Substitutions in a nanobody designed against a bacterial dienelactone hydrolase family protein

The target was a bacterial protein of the dienelactone hydrolase family, and the binder was a nanobody (VHH). Every structure and outcome described here was computed, and none was measured.

Target sequence: MEITTAWTTLDVDGQPMQAFTARPVAPGSFPGVVLLQEIFGVNDHIRDVAGRIAAEGKVVIAPDLYHRVEPGVSLGYEPADIARGKKLKATVTAEGFDADLAACLAWLDSDPGTRTGPRGCIGFCFGGHLAFRAAANPAIGATASFYGAGIPDWSPGGGPPTLTLAPRIRGRILCFFGGRDPSIPPEHVEAIRQALADAGVDYEVRVFPDAGHGFFCDRRSAYDPPAAAAAWQAVLGLFAELH

Starting nanobody: QVQLVETGGGLVQPGGSLRLSCTASGFLISDYNLRWVRQAPGKGLEWLSGIIGNYGIVTYADSVKGRFTISRDNAKNTLYLQMNSLQPDDTAVYFCAARPLSGQGGDDYDDADEYWGQGTQVTVSS

Here is the predicted structure of the unmutated complex.
């Protein structure tokens, strides 16, 4: 479908948050999806993914999760970018993210071109971790979490690990991992599978044996086209269930 | 100096049991993700079980679930693997390993520094 993009500004507890939006040009209303960035900000890759989801008949909003400390971050993938992205990631808290997510959901709820109903959420790397957290929000009915590190042993800002939220997930969640991802050991993947199964969540955990960290990003050497294509088809199937 | 030392391996008959110990020095195991891994002759590393983080989330590979039990004693700084119903295909060198918690060097795009023991041989034979 033909799509249009824009930046909008949301209010989050009295502070501005820029958010990138992508939507079909066609008239009518479409399901809403929240897209969560990697450590690199809402960069060219994240904006491209927003457009790809919107082309499938969705209204997409991608919040600038660094808005409290450095608005407008858009990094590449050089070592200096990675180092800067890690420092920015360290400033994000679970409470801050919950507020940012709530603002995105409120924007979708108020937008006349966004269909009423459960929302989708998709995220990559740091955003994959946060997508798992977002899945615990009752407004989220479909979640795609890509290579989210630390879900079993960490949460932004400290406190109980994000995995402890699994019993609150009411929608369907797909978790994608690379089998050669040094950031995500096999005990973490098994802990995620076990927690989702124990909670009775409608889930799938898929491991691509030869893929590394960031295998979906076609701007990086880790890009794995067969894994990325398979994961994308699964995401399309997942989000087709949004009404 | 940081060290992990496995003990408790040996020869056992099929159906028998062994308890492996892994004692850490130079760091507190309560601050780490802990795992047991084995390597059978001519094969690669096989992950068996882990204890994750301060909350102590315990996981097992399907191949050992119900037969092996991982545990730790933080006061002794020691990780354990109780192995029951051992079979000849459990013959391997068994390693313990410790990986820093995420946010302590296990973040995205990090090669976390893992500490490994030297391994202990388990042989299951008649």

Residues are numbered sequentially along each chain, without an antibody numbering scheme.

The starting design reached CDR3 into a largely nonpolar site. There, Tyr109 lay against the target's Ile39, Phe40, Ile82, His213 and Arg220, hydrogen-bonding to the arginine. In the same loop, Arg99 bonded to the backbone of target Pro182, and Ser102 to target Asp153. The nanobody's Arg35, Trp47, Ile52 and Thr59 covered a target helix around Glu187, which formed a salt bridge with Arg35.

Each variant was made from, and compared with, the best nanobody so far, called the template.

1. Val58 to Thr and Asp108 to Glu together reduced predicted binding. Position 58, in CDR2, gave up a marginal contact with target Gln194. In CDR3, the longer acid stayed against target Cys125 and His213, but traded a hydrogen bond to the target's Phe126 backbone for one to Ser183 and a salt bridge with Arg220. These exchanges did not readily explain the decline, and the template was kept.

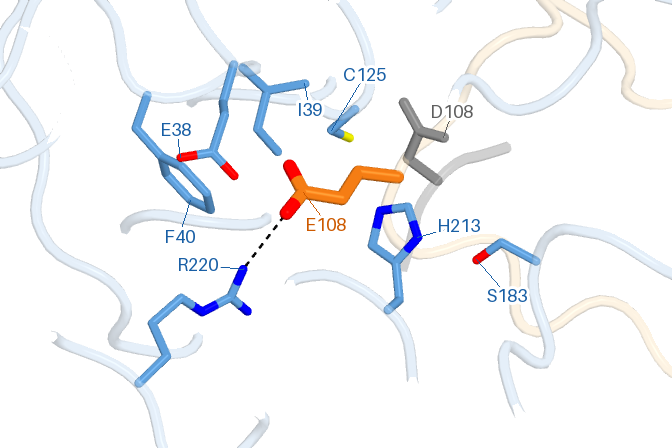
Asp108 to Glu is shown near target Cys125, Ser183, His213 and Arg220, with the old side chain gray, the new one orange and target residues blue. Only one of the repeated predictions is pictured each time, with dashes for its possible hydrogen bonds; only those that persist from model to model count as bonds in the text.

2. Asn33 to Lys with Ile52 to Tyr was predicted to be severely damaging. In the template, Asn33 of CDR1 hydrogen-bonded to target Asp153, and Ile52 of CDR2 fitted against target Pro152, Asp153, Glu187 and His188. The variant could not be placed reliably on the target and was discarded. The larger side chains may have crowded this patch, though neither could be blamed individually.

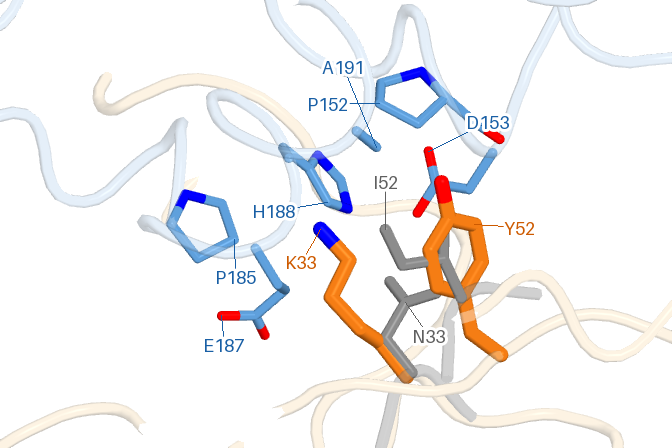
Asn33 to Lys and Ile52 to Tyr are laid onto the earlier design's pose, beside target Pro152, Asp153, Glu187 and His188.

3. Tyr55 to Leu greatly improved predicted binding. The CDR2 tyrosine had rested on target Pro160 and Pro161, whereas leucine met only Pro161. Elsewhere, the nanobody's Arg99 gained a hydrogen bond to the backbone of target Ser183, and its Ile52 drew away from target Asp153. A smaller aliphatic group may have suited the proline surface while letting the other loops settle. This variant became the template.

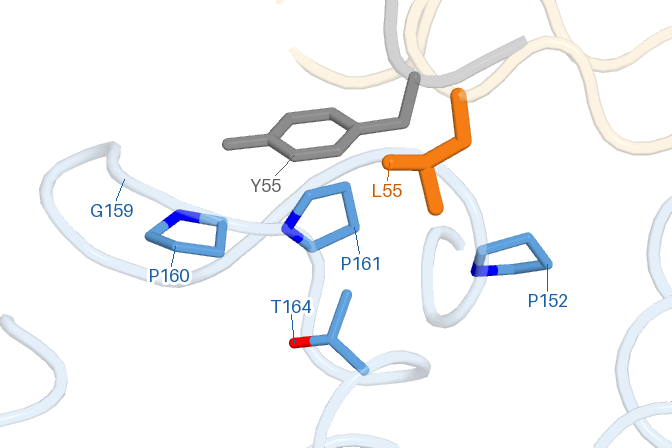
Tyr55 to Leu is shown beside target Pro152, Pro160 and Pro161.

4. Ser102 to Thr and Asp107 to Glu, both in CDR3, left predicted binding essentially unchanged. Threonine, which also carries a hydroxyl, preserved the hydrogen bonds to target Asp153 and the contact with Trp154, and reached Gly150 as well. Glu107 lost the aspartate's salt bridge with target Lys89 and backbone bond to Ser183, while the nanobody's Asp110 paired with target Lys86. Gains and losses may have balanced, and the template stood.

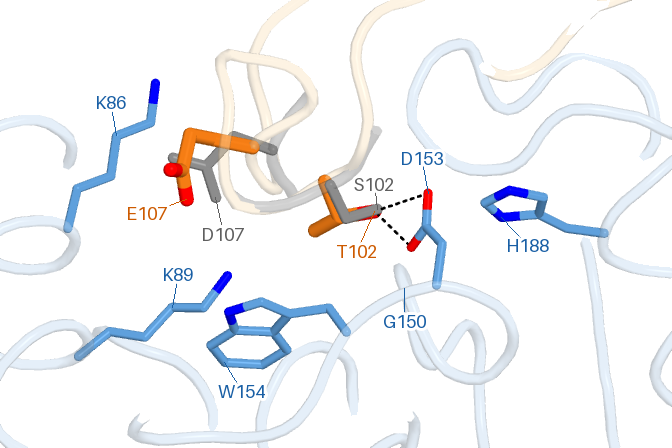
Ser102 to Thr and Asp107 to Glu appear with target Lys86, Lys89, Asp153 and Trp154.

5. With Gln104 to Lys and Asp108 to Glu, computed binding went up. Neither residue at CDR3 position 104 touched the target consistently. Glu108 retained the contacts with target Lys89 and Cys125 that aspartate made in this template, and added His213. Nanobody Asp110 gained a salt bridge with target Lys86, although positions 108 and 109 lost their backbone bonds to target Ser183. Since Glu108 had also been part of variant 1, its value may have depended on context, or Lys104 may have supplied the gain. Both substitutions were carried forward.

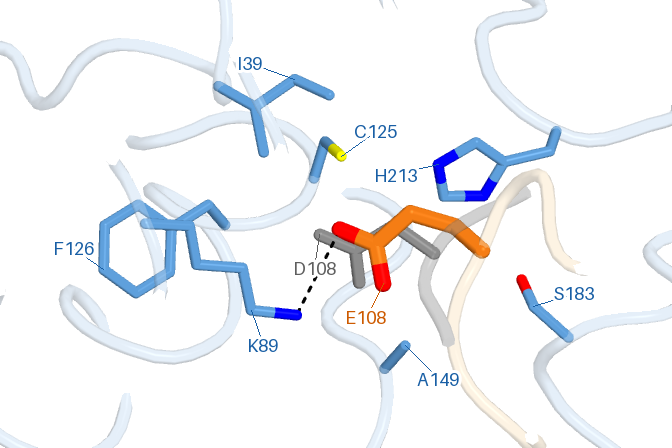
Asp108 to Glu is shown among target Lys89, Cys125, Ser183 and His213.

6. A variant combining Arg99 to Tyr, Ser102 to Ile and Asp110 to Leu underperformed badly in silico. Tyr99 bonded to target Glu187 in place of the Pro182 and Ser183 backbone. Ile102 could hold target Asp153 only through its main chain, and Leu110 had no charge to offer target Lys86. Removing these polar links from CDR3 together probably outweighed the new nonpolar contacts, and none of the changes was kept.

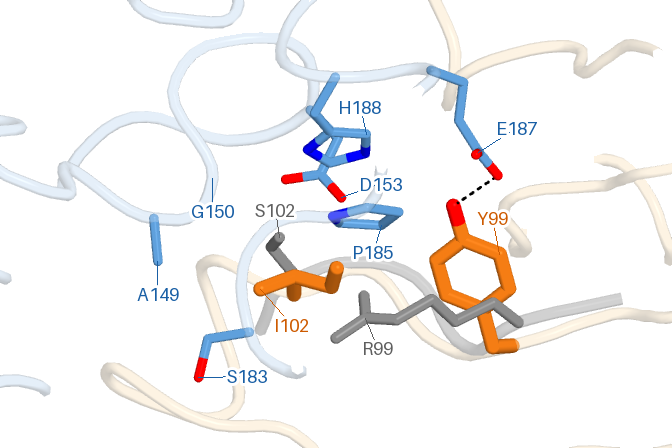
Arg99 to Tyr and Ser102 to Ile are drawn with target Asp153, Ser183, Pro185 and Glu187.

7. Asn33 to Asp, Val58 to Thr and Ala112 to Val were jointly predicted to boost binding. Asp33 kept the hydrogen bond that asparagine by then made to target His188, but lost the one to Asp153 and set a like charge beside it. Thr58 grazed target Gln194, as valine had, and Val112 of CDR3 came just within reach of target Pro182. The contacts offered no clear reason for the gain. All three entered the template.

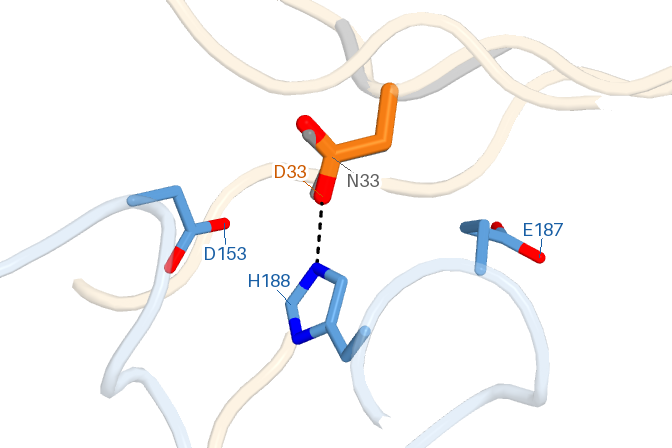
Asn33 to Asp is shown with target Asp153, Glu187 and His188.

8. Ser102 to Val with Asp107 to Pro sent computed binding down. Valine lay against target Asp153 and Trp154 without serine's hydrogen bonds. Pro107 engaged target Lys89, Ala149 and Trp154 more closely than aspartate had, and the nanobody's Lys104 and Gly105 gained backbone bonds. These additions apparently failed to repay the loss of a polar partner for target Asp153. The template was retained.

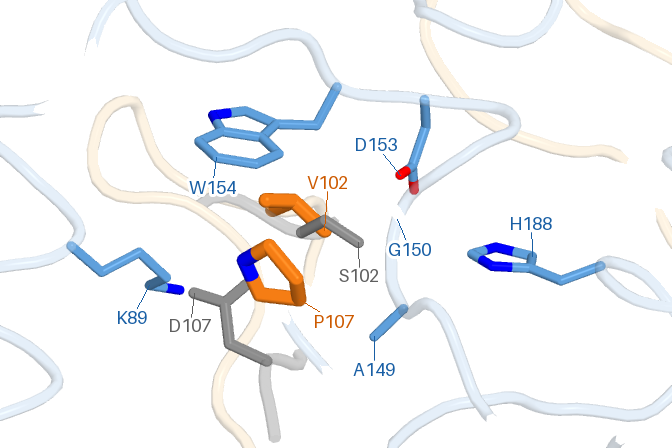
Ser102 to Val and Asp107 to Pro appear beside target Lys89, Ala149, Asp153 and Trp154.

9. Arg35 to Gln, Leu55 to Ser and Tyr109 to Asp sharply reduced predicted binding. No dependable arrangement of the complex emerged, and the variant was dropped. It had removed the charge facing target Glu187, the nonpolar group on Pro161 and the ring beside Ile39 and Phe40. Any of these widely spaced losses could have contributed.

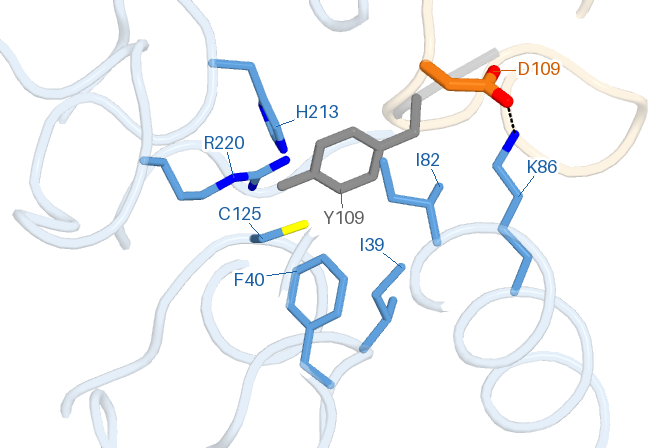
Tyr109 to Asp is shown with target Ile39, Phe40, Ile82, His213 and Arg220.

10. Three CDR2 substitutions, Asn54 to Thr, Ile57 to Phe and Thr58 to Ile, were predicted to diminish binding. Phe57 settled onto target Pro152 and Leu163, which isoleucine had only skimmed. Position 58 lost its faint contact with target Gln194, and position 54 remained without a regular partner. The contacts left the decline unexplained, and the template stayed in place.

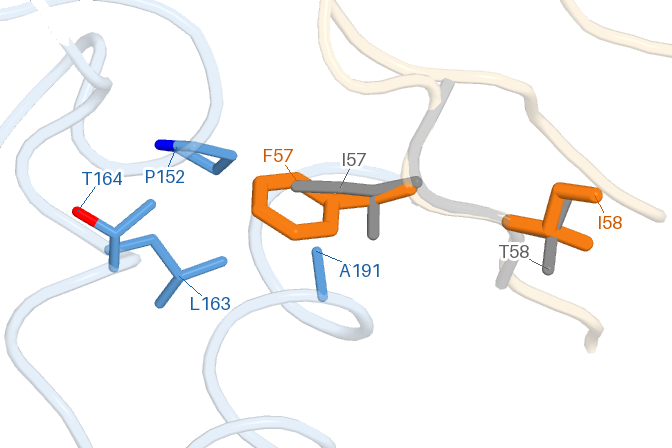
Ile57 to Phe and Thr58 to Ile are drawn near target Pro152, Leu163 and Ala191.

11. The variant carrying Ile29 to Leu, Ile57 to Leu and Glu108 to Asp underperformed the template in silico and was not adopted. Both leucines, like the isoleucines before them, made little or no contact. The shorter acid at 108 left target Lys89, Cys125 and His213 for Lys86. The nanobody's Asp110 lost that lysine, while its Asp107 took up target Lys89. Glutamate's reach therefore seemed useful in this template, although its effect was not isolated.

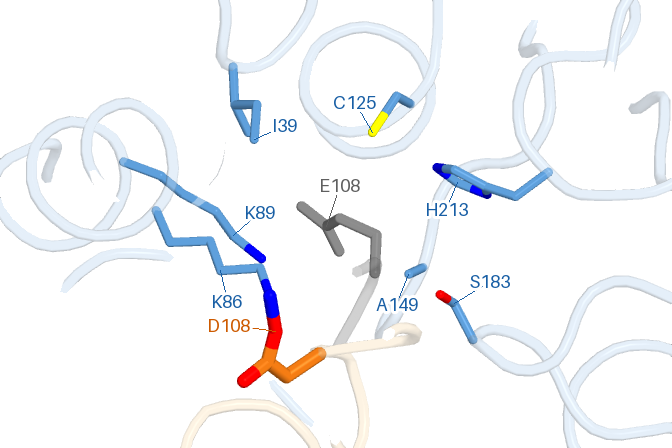
Glu108 to Asp is shown among target Lys86, Lys89, Cys125 and His213.

12. After Gly53 to Tyr, Gly103 to Ser and Tyr109 to Gly, computed binding fell steeply. The original glycines had brushed target Asp153 and Trp154, and their replacements found no lasting partners. Gly109 made a backbone bond to target Ser183, but the ring's packing and its hydrogen bond to target Arg220 were gone. Vacating that site was a likely cause, though replacing flexible glycines may also have strained the loops. The variant was set aside.

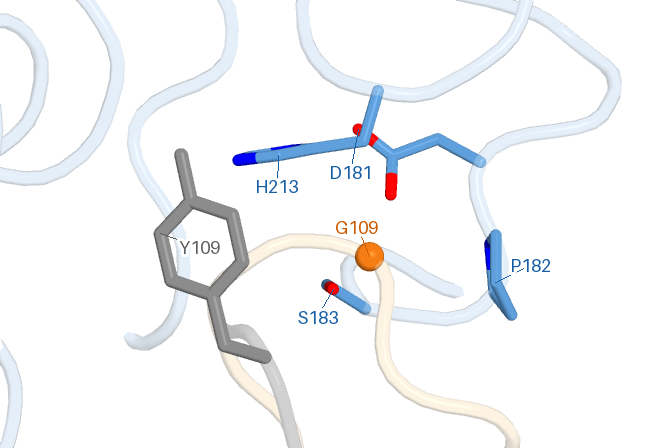
Tyr109 to Gly is shown with the old binder laid onto the new pose, near target Pro182, Ser183 and His213.

13. Ile52 to Val, Ser102 to Ile and Asp110 to Asn were predicted to be highly damaging in combination. Val52 preserved isoleucine's contacts and added target Ala191. However, Ile102 lost the hydrogen bonds to target Asp153, Asn110 lost the salt bridge with target Lys86, and nanobody Glu108 slipped off target Cys125 and His213. As in variant 6, disruption of CDR3's polar links was a plausible cause. Nothing was carried forward.

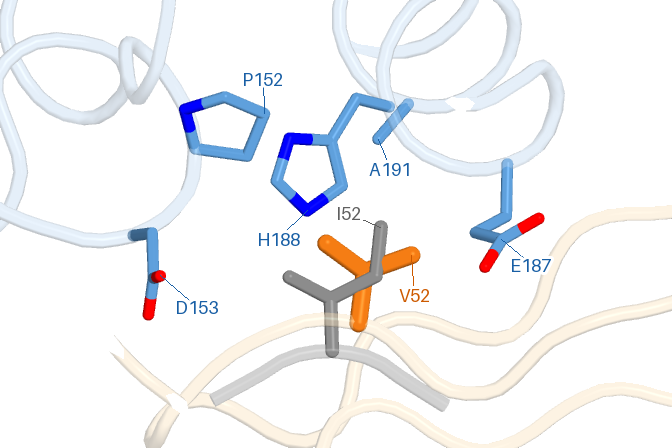
Ile52 to Val appears with target Pro152, Glu187, His188 and Ala191.

14. Asp33 to Thr was predicted to be tolerated, with binding about level. Threonine removed the like charge beside target Asp153, but gave up the hydrogen bond to target His188 and leaned on Glu187 instead. These effects may have cancelled, and the template kept Asp33.

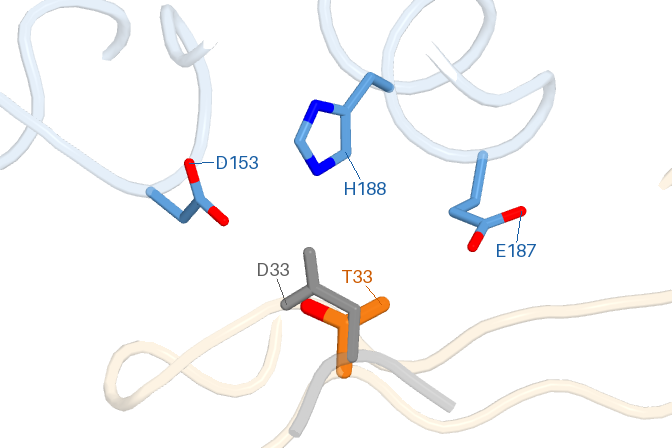
Asp33 to Thr is drawn beside target Asp153, Glu187 and His188.

The best design overall was variant 7, which carried Asn33 to Asp, Tyr55 to Leu, Val58 to Thr, Gln104 to Lys, Asp108 to Glu and Ala112 to Val. It far outperformed the starting design in silico, and its interface was predicted with confidence.

Final nanobody: QVQLVETGGGLVQPGGSLRLSCTASGFLISDYDLRWVRQAPGKGLEWLSGIIGNLGITTYADSVKGRFTISRDNAKNTLYLQMNSLQPDDTAVYFCAARPLSGKGGDEYDDVDEYWGQGTQVTVSS

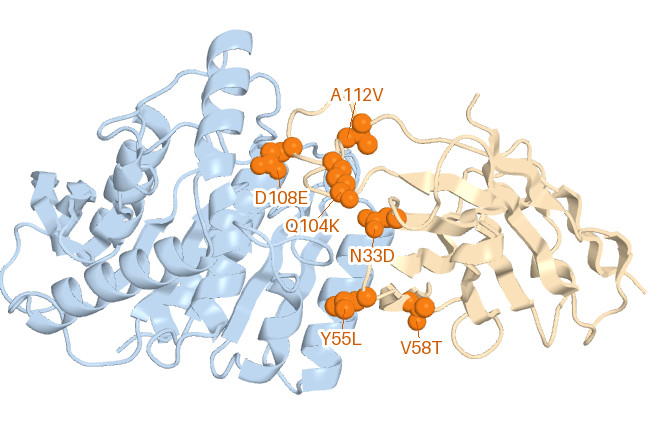
The whole final complex is shown with the target pale blue, the binder pale orange and the side chains that differ from the start as orange spheres.

Against this target, the predictions favored a CDR3 with an aromatic anchor supported by polar links. That meant Tyr109 in the site around target Phe40, a small hydroxyl-bearing residue at 102 for target Asp153, and Arg99 for the target backbone at Pro182 and Ser183. Acids at 108 and 110 complemented target Lys89 and Lys86, with glutamate at 108 apparently preferred only in the later templates. These preferences were inferred from contacts and combined substitutions. The one gain traced to a single change was leucine in place of tyrosine at 55, against target Pro161.

Along the target helix bearing Glu187 and Glu190, the favored design offered positive charges from Arg35 and framework Lys65, and packing from Trp47, Ile52 and Thr59, although positions 47, 59 and 65 were never varied. Position 33 accepted small polar side chains. The predictions disfavored combinations that enlarged 33 and 52 together, removed the ring at 109, made 102 nonpolar, or neutralized 35, 99 or 110, even when new contacts formed elsewhere.